The target was a HicB family antitoxin from the Terrabacteria group.

Target sequence: MSEKKRFLLRIDPRVYAAIEKWAADDLRSVNAQMEYVLSEALKRAGRYPRPRPAEEASEGRASDDGAPPDGDA

Starting antibody Fv, numbered sequentially along VH and VL: VH: QVQLQQSGAEVKKPGSSVKVSCKASGGSISDGPISWVRQAPGQGLEWMGGIDVFLDTTNYAQKFQGRVTITADESTSTAYMELSSLRSEDTAVYYCAQVSKRGGGLYYWGKGTLVTVSS VL: SYVLTQPPSASGTPGQRVAISCSGSNSNKEIINAHWYQQLPGAAPKLLIYSNSKRPSGVPDRFSGSNSGTSASLAISRLQSEDEADYYCAAYDISLDSLVFGGGTKVTVL

This is the structural model for those sequences.
Amino acid sequence: MSEKKRFLLRIDPRVYAAIEKWAADDLRSVNAQMEYVLSEALKRAGRYPRPRPAEEASEGRASDDGAPPDGDA
Amino acid sequence: QVQLQQSGAEVKKPGSSVKVSCKASGGSISDGPISWVRQAPGQGLEWMGGIDVFLDTTNYAQKFQGRVTITADESTSTAYMELSSLRSEDTAVYYCAQVSKRGGGLYYWGKGTLVTVSS
Amino acid sequence: SYVLTQPPSASGTPGQRVAISCSGSNSNKEIINAHWYQQLPGAAPKLLIYSNSKRPSGVPDRFSGSNSGTSASLAISRLQSEDEADYYCAAYDISLDSLVFGGGTKVTVL
């Protein structure tokens, strides 16, 4: 299991309260609910990352994954 | 239709451990958080803990912290609850239950697994 | 600690309305979203109400829920003999990351 990225999030308190209610309804912690909602949003946008630790990657696979698009020319 | 199929009844001695299974069919154990809820004879419902397989997170009720371990095997669509250091007051029916894909409480329930702890 | 208190029993005759309270009597914590579960004799619990007042598919509209902040209520209107069961409120305590059940209310149909 990979260690999760930590960062400070500053959001509107009313948005936070809404997430708290949603998390309580779905039986998740607030942190887990935020991660779930972001994951779902990424999936709907076609931006959800492929699973990584479950694959026995080769050098070729690492190449396919690692290249960001070139910047603006 | 989602169904949660639990393993059969068990008789255990004090001090031992039990591991109860919960297999999801017609859906996946990653579709929503799974909780383990127990009920001693003639008593109410008691939440023990849960797992979110999609997020790879677990949480436990304080009363059971250190004695309960909840795991899952997504390849077999099966969740597990292991309770260690069993005592006679752990005699209960153990239910698994899952929040549906649409959210909102524990919608799917297994039929329960009776665990009897006696000498 | 977060405790949900329910009356141990309630009763009514067919056609009457029965209400069951659920309160956080040992803390000033708000009940954010109450859930209600019905347990028929010998059966697993069944989700009856979630998010304070929402009914999942298949639950009749004679079951209704409400929440005033520190107290939630389940009402059964047009009581029927098949409603004789145990009813549990539940709420997720976000500070403990734990689901808490009330002690349960046995509803008897006279």
């Amino acid at each position: 299991m990979s260690e999760k990225k930590r960062f400070l999030l500053r959001i509107d308190p009313r948005v936070y309260a809404a997430i708290e209610k949603w998390a309580a309804d779905d039986l998740r912690s607030v942190n887990a609910q935020m991660e779930y909602v972001l994951s779902e949003a990424l999936k709907r946008a076609g931006r959800y990352p492929r699973p990584r630790p479950a694959e026995e990657a080769s050098e070729g696979r690492a190449s396919d994954d690692g290249a960001p698009p070139d910047g603006d020319a | 239709q989602v169904q949660l199929q639990q393993s059969g009844a068990e008789v255990k001695k004090p001090g031992s451990s039990v591991k109860v299974s919960c297999k999801a069919s017609g859906g996946s154990i990653s579709d929503g958080p799974i909780s383990w809820v127990r009920q001693a004879p003639g008593q109410g419902l008691e939440w023990m803990g849960g797992i979110d397989v999609f997020l790879d997170t677990t949480n436990y009720a304080q009363k059971f912290q250190g004695r309960v371990t909840i795991t899952a095997d997504e390849s077999t669509s099966t969740a597990y609850m292991e309770l260690s250091s069993l005592r006679s007051e752990d005699t209960a029916v153990y239910y698994c239950a899952q929040v549906s894909k649409r959210g909102g409480g524990l919608y799917y329930w297994g039929k329960g697994t009776l665990v009897t702890v006696s000498s | 600690s977060y405790v949900l208190t329910q009356p141990p029993s309630a009763s009514g005759t067919p056609g009457q309305r029965v209400a069951i309270s659920c309160s956080g009597s040992n803390s000033n914590k708000e009940i954010i979203n109450a859930h209600w579960y019905q347990q028929l004799p010998g059966a697993a619990p069944k989700l009856l109400i979630y998010s304070n007042s929402k009914r999942p598919s298949g639950v009749p509209d004679r079951f209704s829920g409400s929440n005033s902040g520190t107290s939630a209520s389940l009402a059964i209107s047009r009581l029927q003999s098949e409603d004789e069961a145990d009813y549990y409120c539940a709420a997720y305590d976000i500070s403990l990351d734990s689901l808490v059940f009330g002690g349960g209310t046995k509803v008897t149909v006279l």

Nothing was tested in the laboratory, so all structures and effects on binding are computed predictions.

## Variant 1: VL N33S

VL N33 hydrogen-bonded to the backbone of target K21 and rested against D25. Mutation to serine was predicted to help binding, and this variant became the template. In a shifted pose, serine touched target K21 and A24 and hydrogen-bonded to D25, while VL H35 and S51 gained bonds to target A24 and K21, respectively. The shorter side chain probably let VL settle better against this helix.

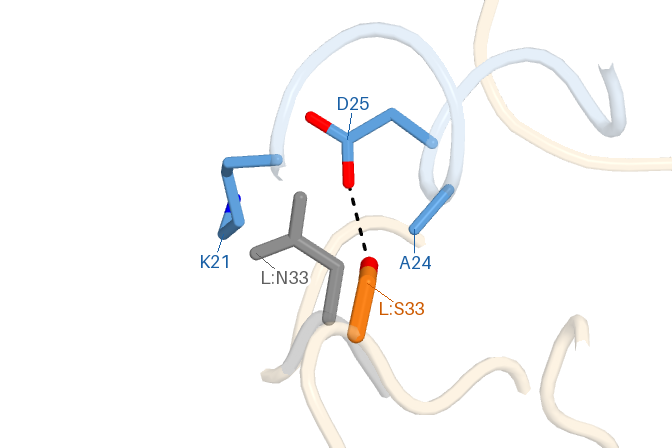
VL N33S beside target K21, A24 and D25, with the old side chain gray, the new one orange and target residues blue. Here and below, any dashes link polar atoms that lie close in one sampled model; the text goes by what most predictions agree on, which may be fewer bonds.

## Variant 2: VH F54Y and VL S95K

VH F54 lay against target Y36, S39 and K43, whereas VL S95 had no lasting contact. The double mutant was expected to bind more avidly than the template, and both mutations were kept. Tyrosine preserved the ring contacts and added hydrogen bonds to target E40 and K43. Since the new lysine found no stable partner here, the hydroxyl was a plausible cause, though it was not tested alone.

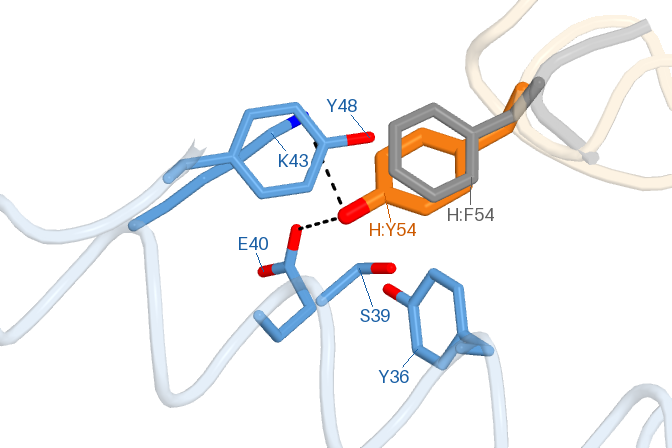
VH F54Y with target Y36, S39, E40 and K43.

## Variant 3: VH G105L and VL Y92L

VH G105 shared a backbone hydrogen bond with target D25, and VL Y92 contacted target L27 and R28. With two leucines, the variant was predicted to bind far less tightly than the template. The backbone bond and the tyrosine's contacts disappeared. VH L105 reached target L27, but VH V99 and L106 lost it, suggesting that added bulk disrupted an existing hydrophobic cluster.

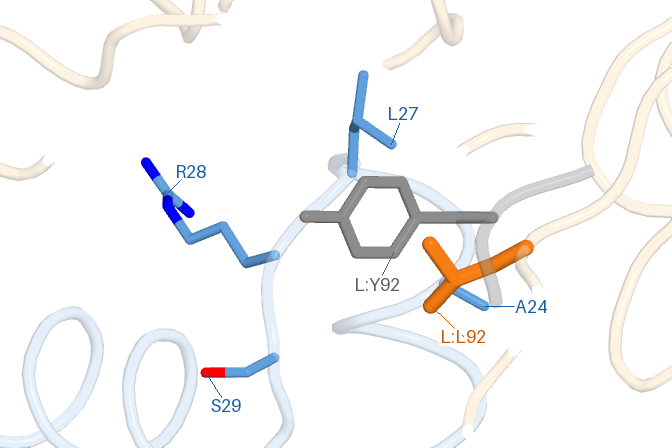
VL Y92L with target A24, L27 and R28.

## Variant 4: VH P33G

VH P33 leaned on target R28. Glycine was computed to be unfavorable for binding. It made no consistent contact, and removing the proline ring probably cost both packing surface and loop rigidity.

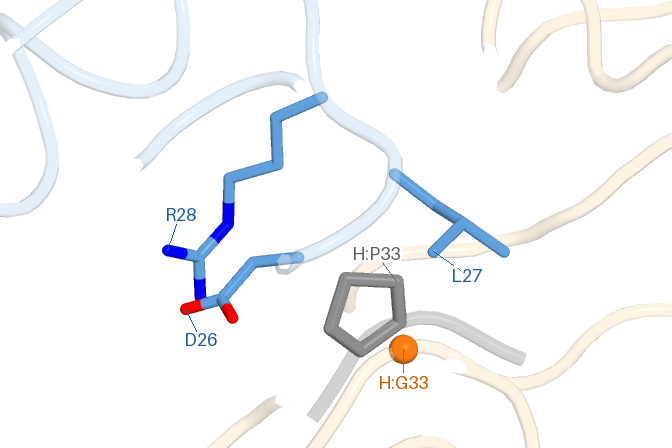
VH P33G with target D26, L27 and R28.

## Variant 5: VH G103I and VL I32V

VH G103 only grazed target D26, while VL I32 met target E20, K21 and A24. Against the template, the pair was predicted to tie, and it was not kept. Valine retained all three contacts, the new isoleucine held none, and hydrogen bonds gained and lost nearby apparently balanced.

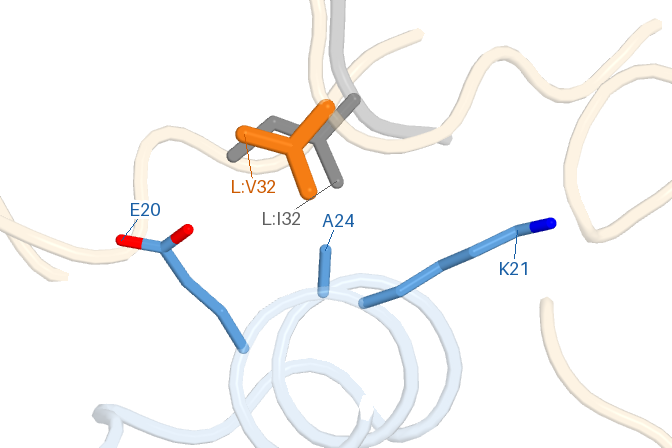
VL I32V with target E20, K21 and A24.

## Variant 6: VL S33R and VL Y92R

VL S33 bonded to target D25, and VL Y92 rested on target L27 and R28. Two arginines hurt predicted binding severely. VL R33 formed a salt bridge with target D25 and VL R92 bonded to the target R28 backbone, but VH G104 and VL S51 lost their bonds to target D26 and K21. Accommodating the long side chains may have cost more than their new bonds supplied.

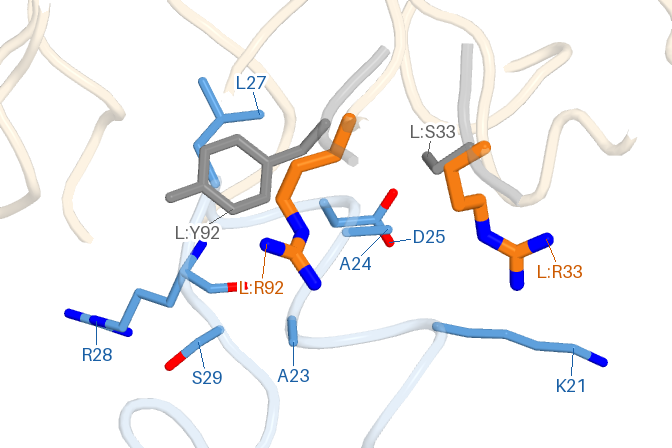
VL S33R and Y92R with target K21, D25, L27 and R28.

## Variant 7: VH Y54F and VL I94T

VH Y54 hydrogen-bonded to target E40 and K43, and VL I94 touched target E20, A24 and V30. The mutant was expected to bind about as well as the template, which was retained. The pose shifted, phenylalanine lost both bonds, and threonine merely brushed target E20. These losses did not explain the tie.

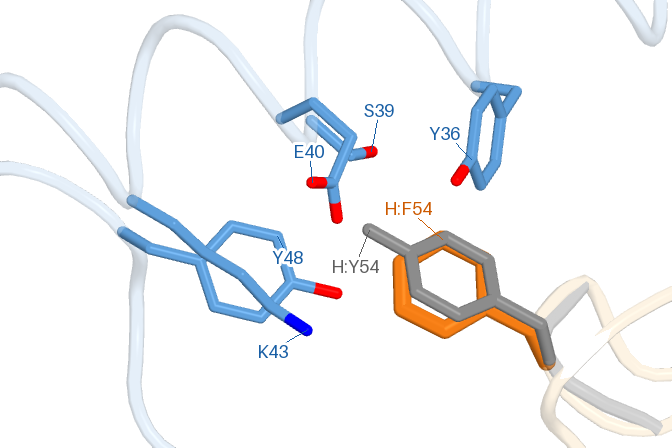
VH Y54F with target Y36, E40 and K43, the old binder overlaid on the new pose.

## Variant 8: VL S33D

VL S33 sat against target K21, A24 and D25, bonding to the last. The aspartate variant was modelled as binding less tightly than the template. It gained a salt bridge with target K21 but placed a negative charge beside D25. That repulsion, together with hydrogen bonds lost by VL H35 and S51, probably outweighed the gain.

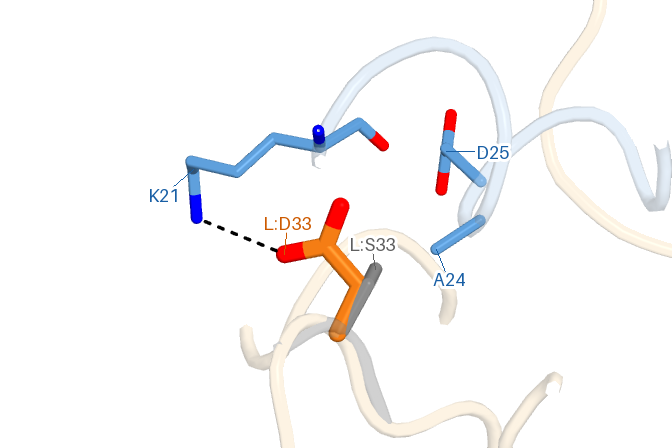
VL S33D with target K21, A24 and D25, the old binder overlaid on the new pose.

## Variant 9: VL S33L and VL I94W

VL S33 supplied a hydrogen bond to target D25, and VL I94 contacted target E20, A24 and V30. Enlarging both was predicted to be highly unfavorable. Leucine could not make that bond, tryptophan lost target V30, and two neighboring bonds broke. Bulky hydrophobic groups seemed poorly suited to one or both sites.

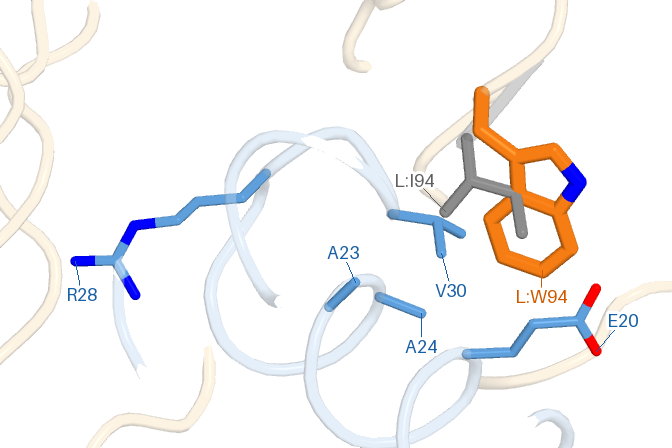
VL I94W with target E20, A24 and V30.

## Variant 10: VH L55R and VH G104R

VH L55 lay across target A32, E35 and Y36, and the VH G104 backbone bonded to target D26. Against the template, this variant lost heavily on predicted binding. VH R55 kept only target E35, while VH R104 lost the backbone bond and scarcely reached target D25. Neither formed a salt bridge, so nearby acidic residues apparently offered little compensation.

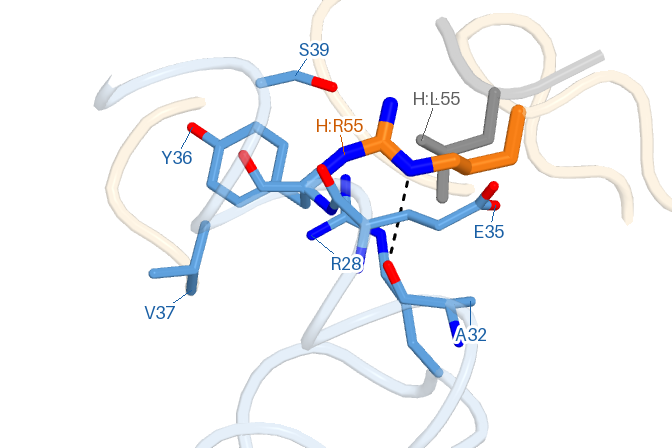
VH L55R with target A32, E35 and Y36.

## Variant 11: VH P33R and VH Y54V

VH P33 touched target R28, and VH Y54 spanned target Y36, S39, E40 and K43. Together the mutations were predicted to hurt binding greatly. In an altered pose, arginine still met target R28 and bonded to the L27 backbone, but valine reached only Y36. Losing the ring's broad contact probably contributed, as may the loosening of VL contacts.

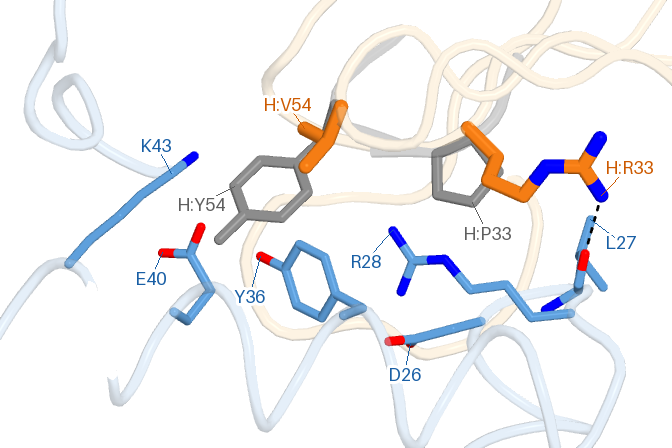
VH P33R and Y54V with target L27, R28, Y36 and E40, the old binder overlaid on the new pose.

## Variant 12: VL I94T and VL S98V

VL I94 rested on target E20, A24 and V30, while VL S98 had no regular partner. The mutant was expected to bind more avidly and became the template. Threonine now touched target A23, A24 and S29 and made a backbone-to-backbone bond with V30. VL H35 and D97 gained contacts with target L27 and S29, respectively.

Valine made no stable contact but may have shaped the loop, since threonine had sat differently in variant 7. Alternatively, VH Y54F may have masked a benefit of threonine there.

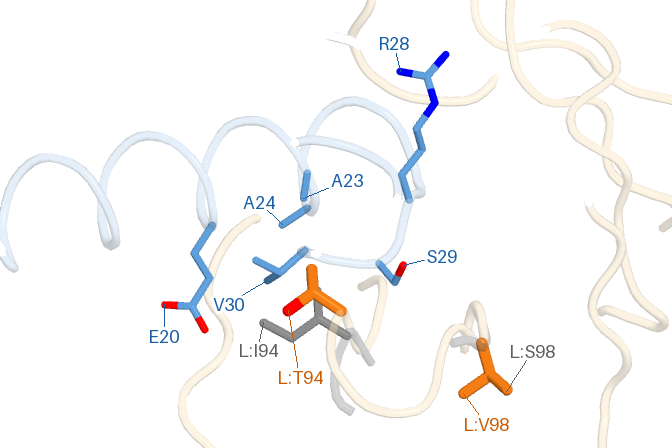
VL I94T and S98V with target A23, A24, S29 and V30, the old binder overlaid on the new pose.

## Variant 13: VH G105F and VL S51N

VH G105 bonded to the target D25 backbone, and VL S51 to target K21 and D25. This variant was predicted to bind less tightly than the template. Phenylalanine kept the backbone bond and reached target L27, but asparagine made neither of serine's bonds, and VH G104 and VL H35 each lost one. The extra packing apparently could not repay the damage to this polar network.

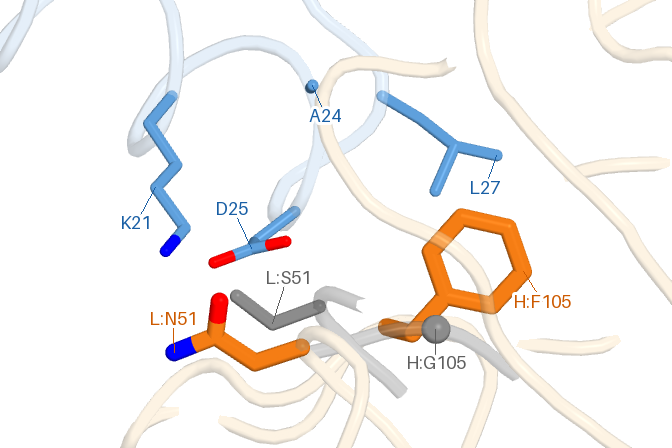
VH G105F and VL S51N with target K21, D25 and L27.

## Variant 14: VL Y92P

VL Y92 covered target L27 and R28. Proline was computed to be unfavorable for binding. It touched target A24 and L27 but missed R28, and VL H35 and T94 each lost a contact. The aromatic ring probably both reached the target and supported its neighbors.

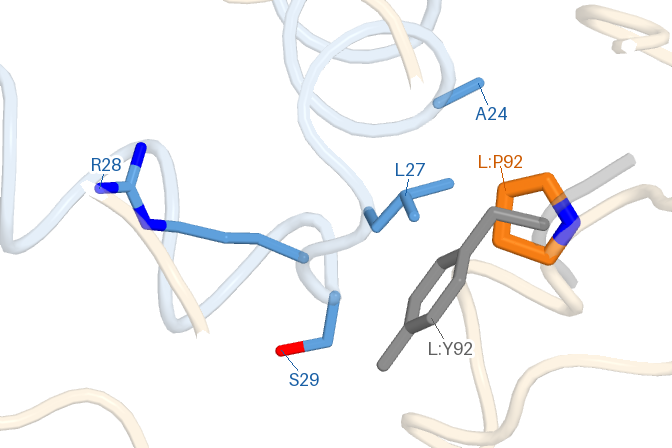
VL Y92P with target A24, L27 and R28.

## Variant 15: VH L55T

VH L55 contacted target A32, E35 and Y36. Against the template, threonine was predicted to tie, and it was not adopted. In a shifted pose it kept target A32 and Y36 and bonded through its backbone to K4, perhaps offsetting the packing lost.

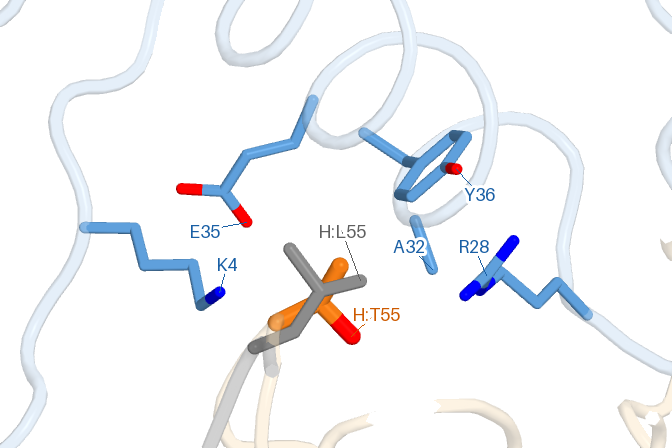
VH L55T with target K4, A32, E35 and Y36.

## The final design

Variant 12 was the best overall, with predicted binding far better than at the start. It carried VH F54Y and VL N33S, I94T, S95K and S98V.

Final sequence: VH: QVQLQQSGAEVKKPGSSVKVSCKASGGSISDGPISWVRQAPGQGLEWMGGIDVYLDTTNYAQKFQGRVTITADESTSTAYMELSSLRSEDTAVYYCAQVSKRGGGLYYWGKGTLVTVSS VL: SYVLTQPPSASGTPGQRVAISCSGSNSNKEIISAHWYQQLPGAAPKLLIYSNSKRPSGVPDRFSGSNSGTSASLAISRLQSEDEADYYCAAYDTKLDVLVFGGGTKVTVL

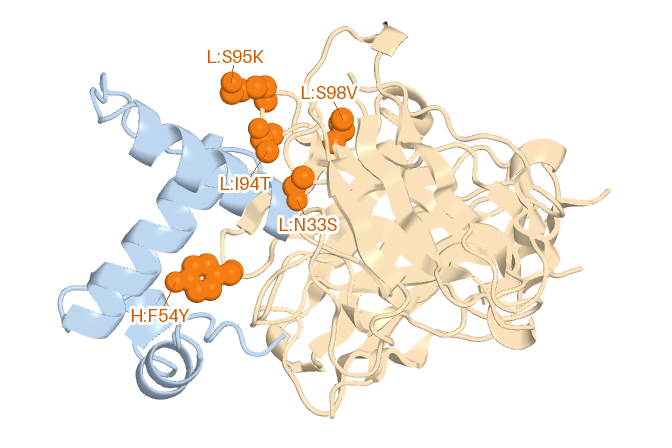
The final complex, with the target pale blue, the binder pale orange and side chains that differ from the start as orange spheres.

The predictions favored small residues facing target K21 to D26: hydrogen-bonding serines at VL 33 and 51, assisted by VL H35, and glycines at VH 104 and 105 that bonded through their backbones. Target L27 was enclosed by VH V99 and L106 and VL H35, Y92 and L99. Target R28 formed a salt bridge with VH D52, which was never varied, and was best served by the rings of VH P33 and VL Y92.

Along the target helix bearing Y36, the models favored an aromatic residue at VH 54, probably tyrosine, and accepted leucine or threonine at VH 55. Near target S29 and V30, they favored VL T94 paired with V98, in a loop where VL K95 ultimately formed a salt bridge with target E20.

The predictions argued against a negative charge beside target D25 and against removing the rings that met target R28. Paired mutations that put arginines or large hydrophobic groups into established contacts also fared poorly, even when they created new interactions.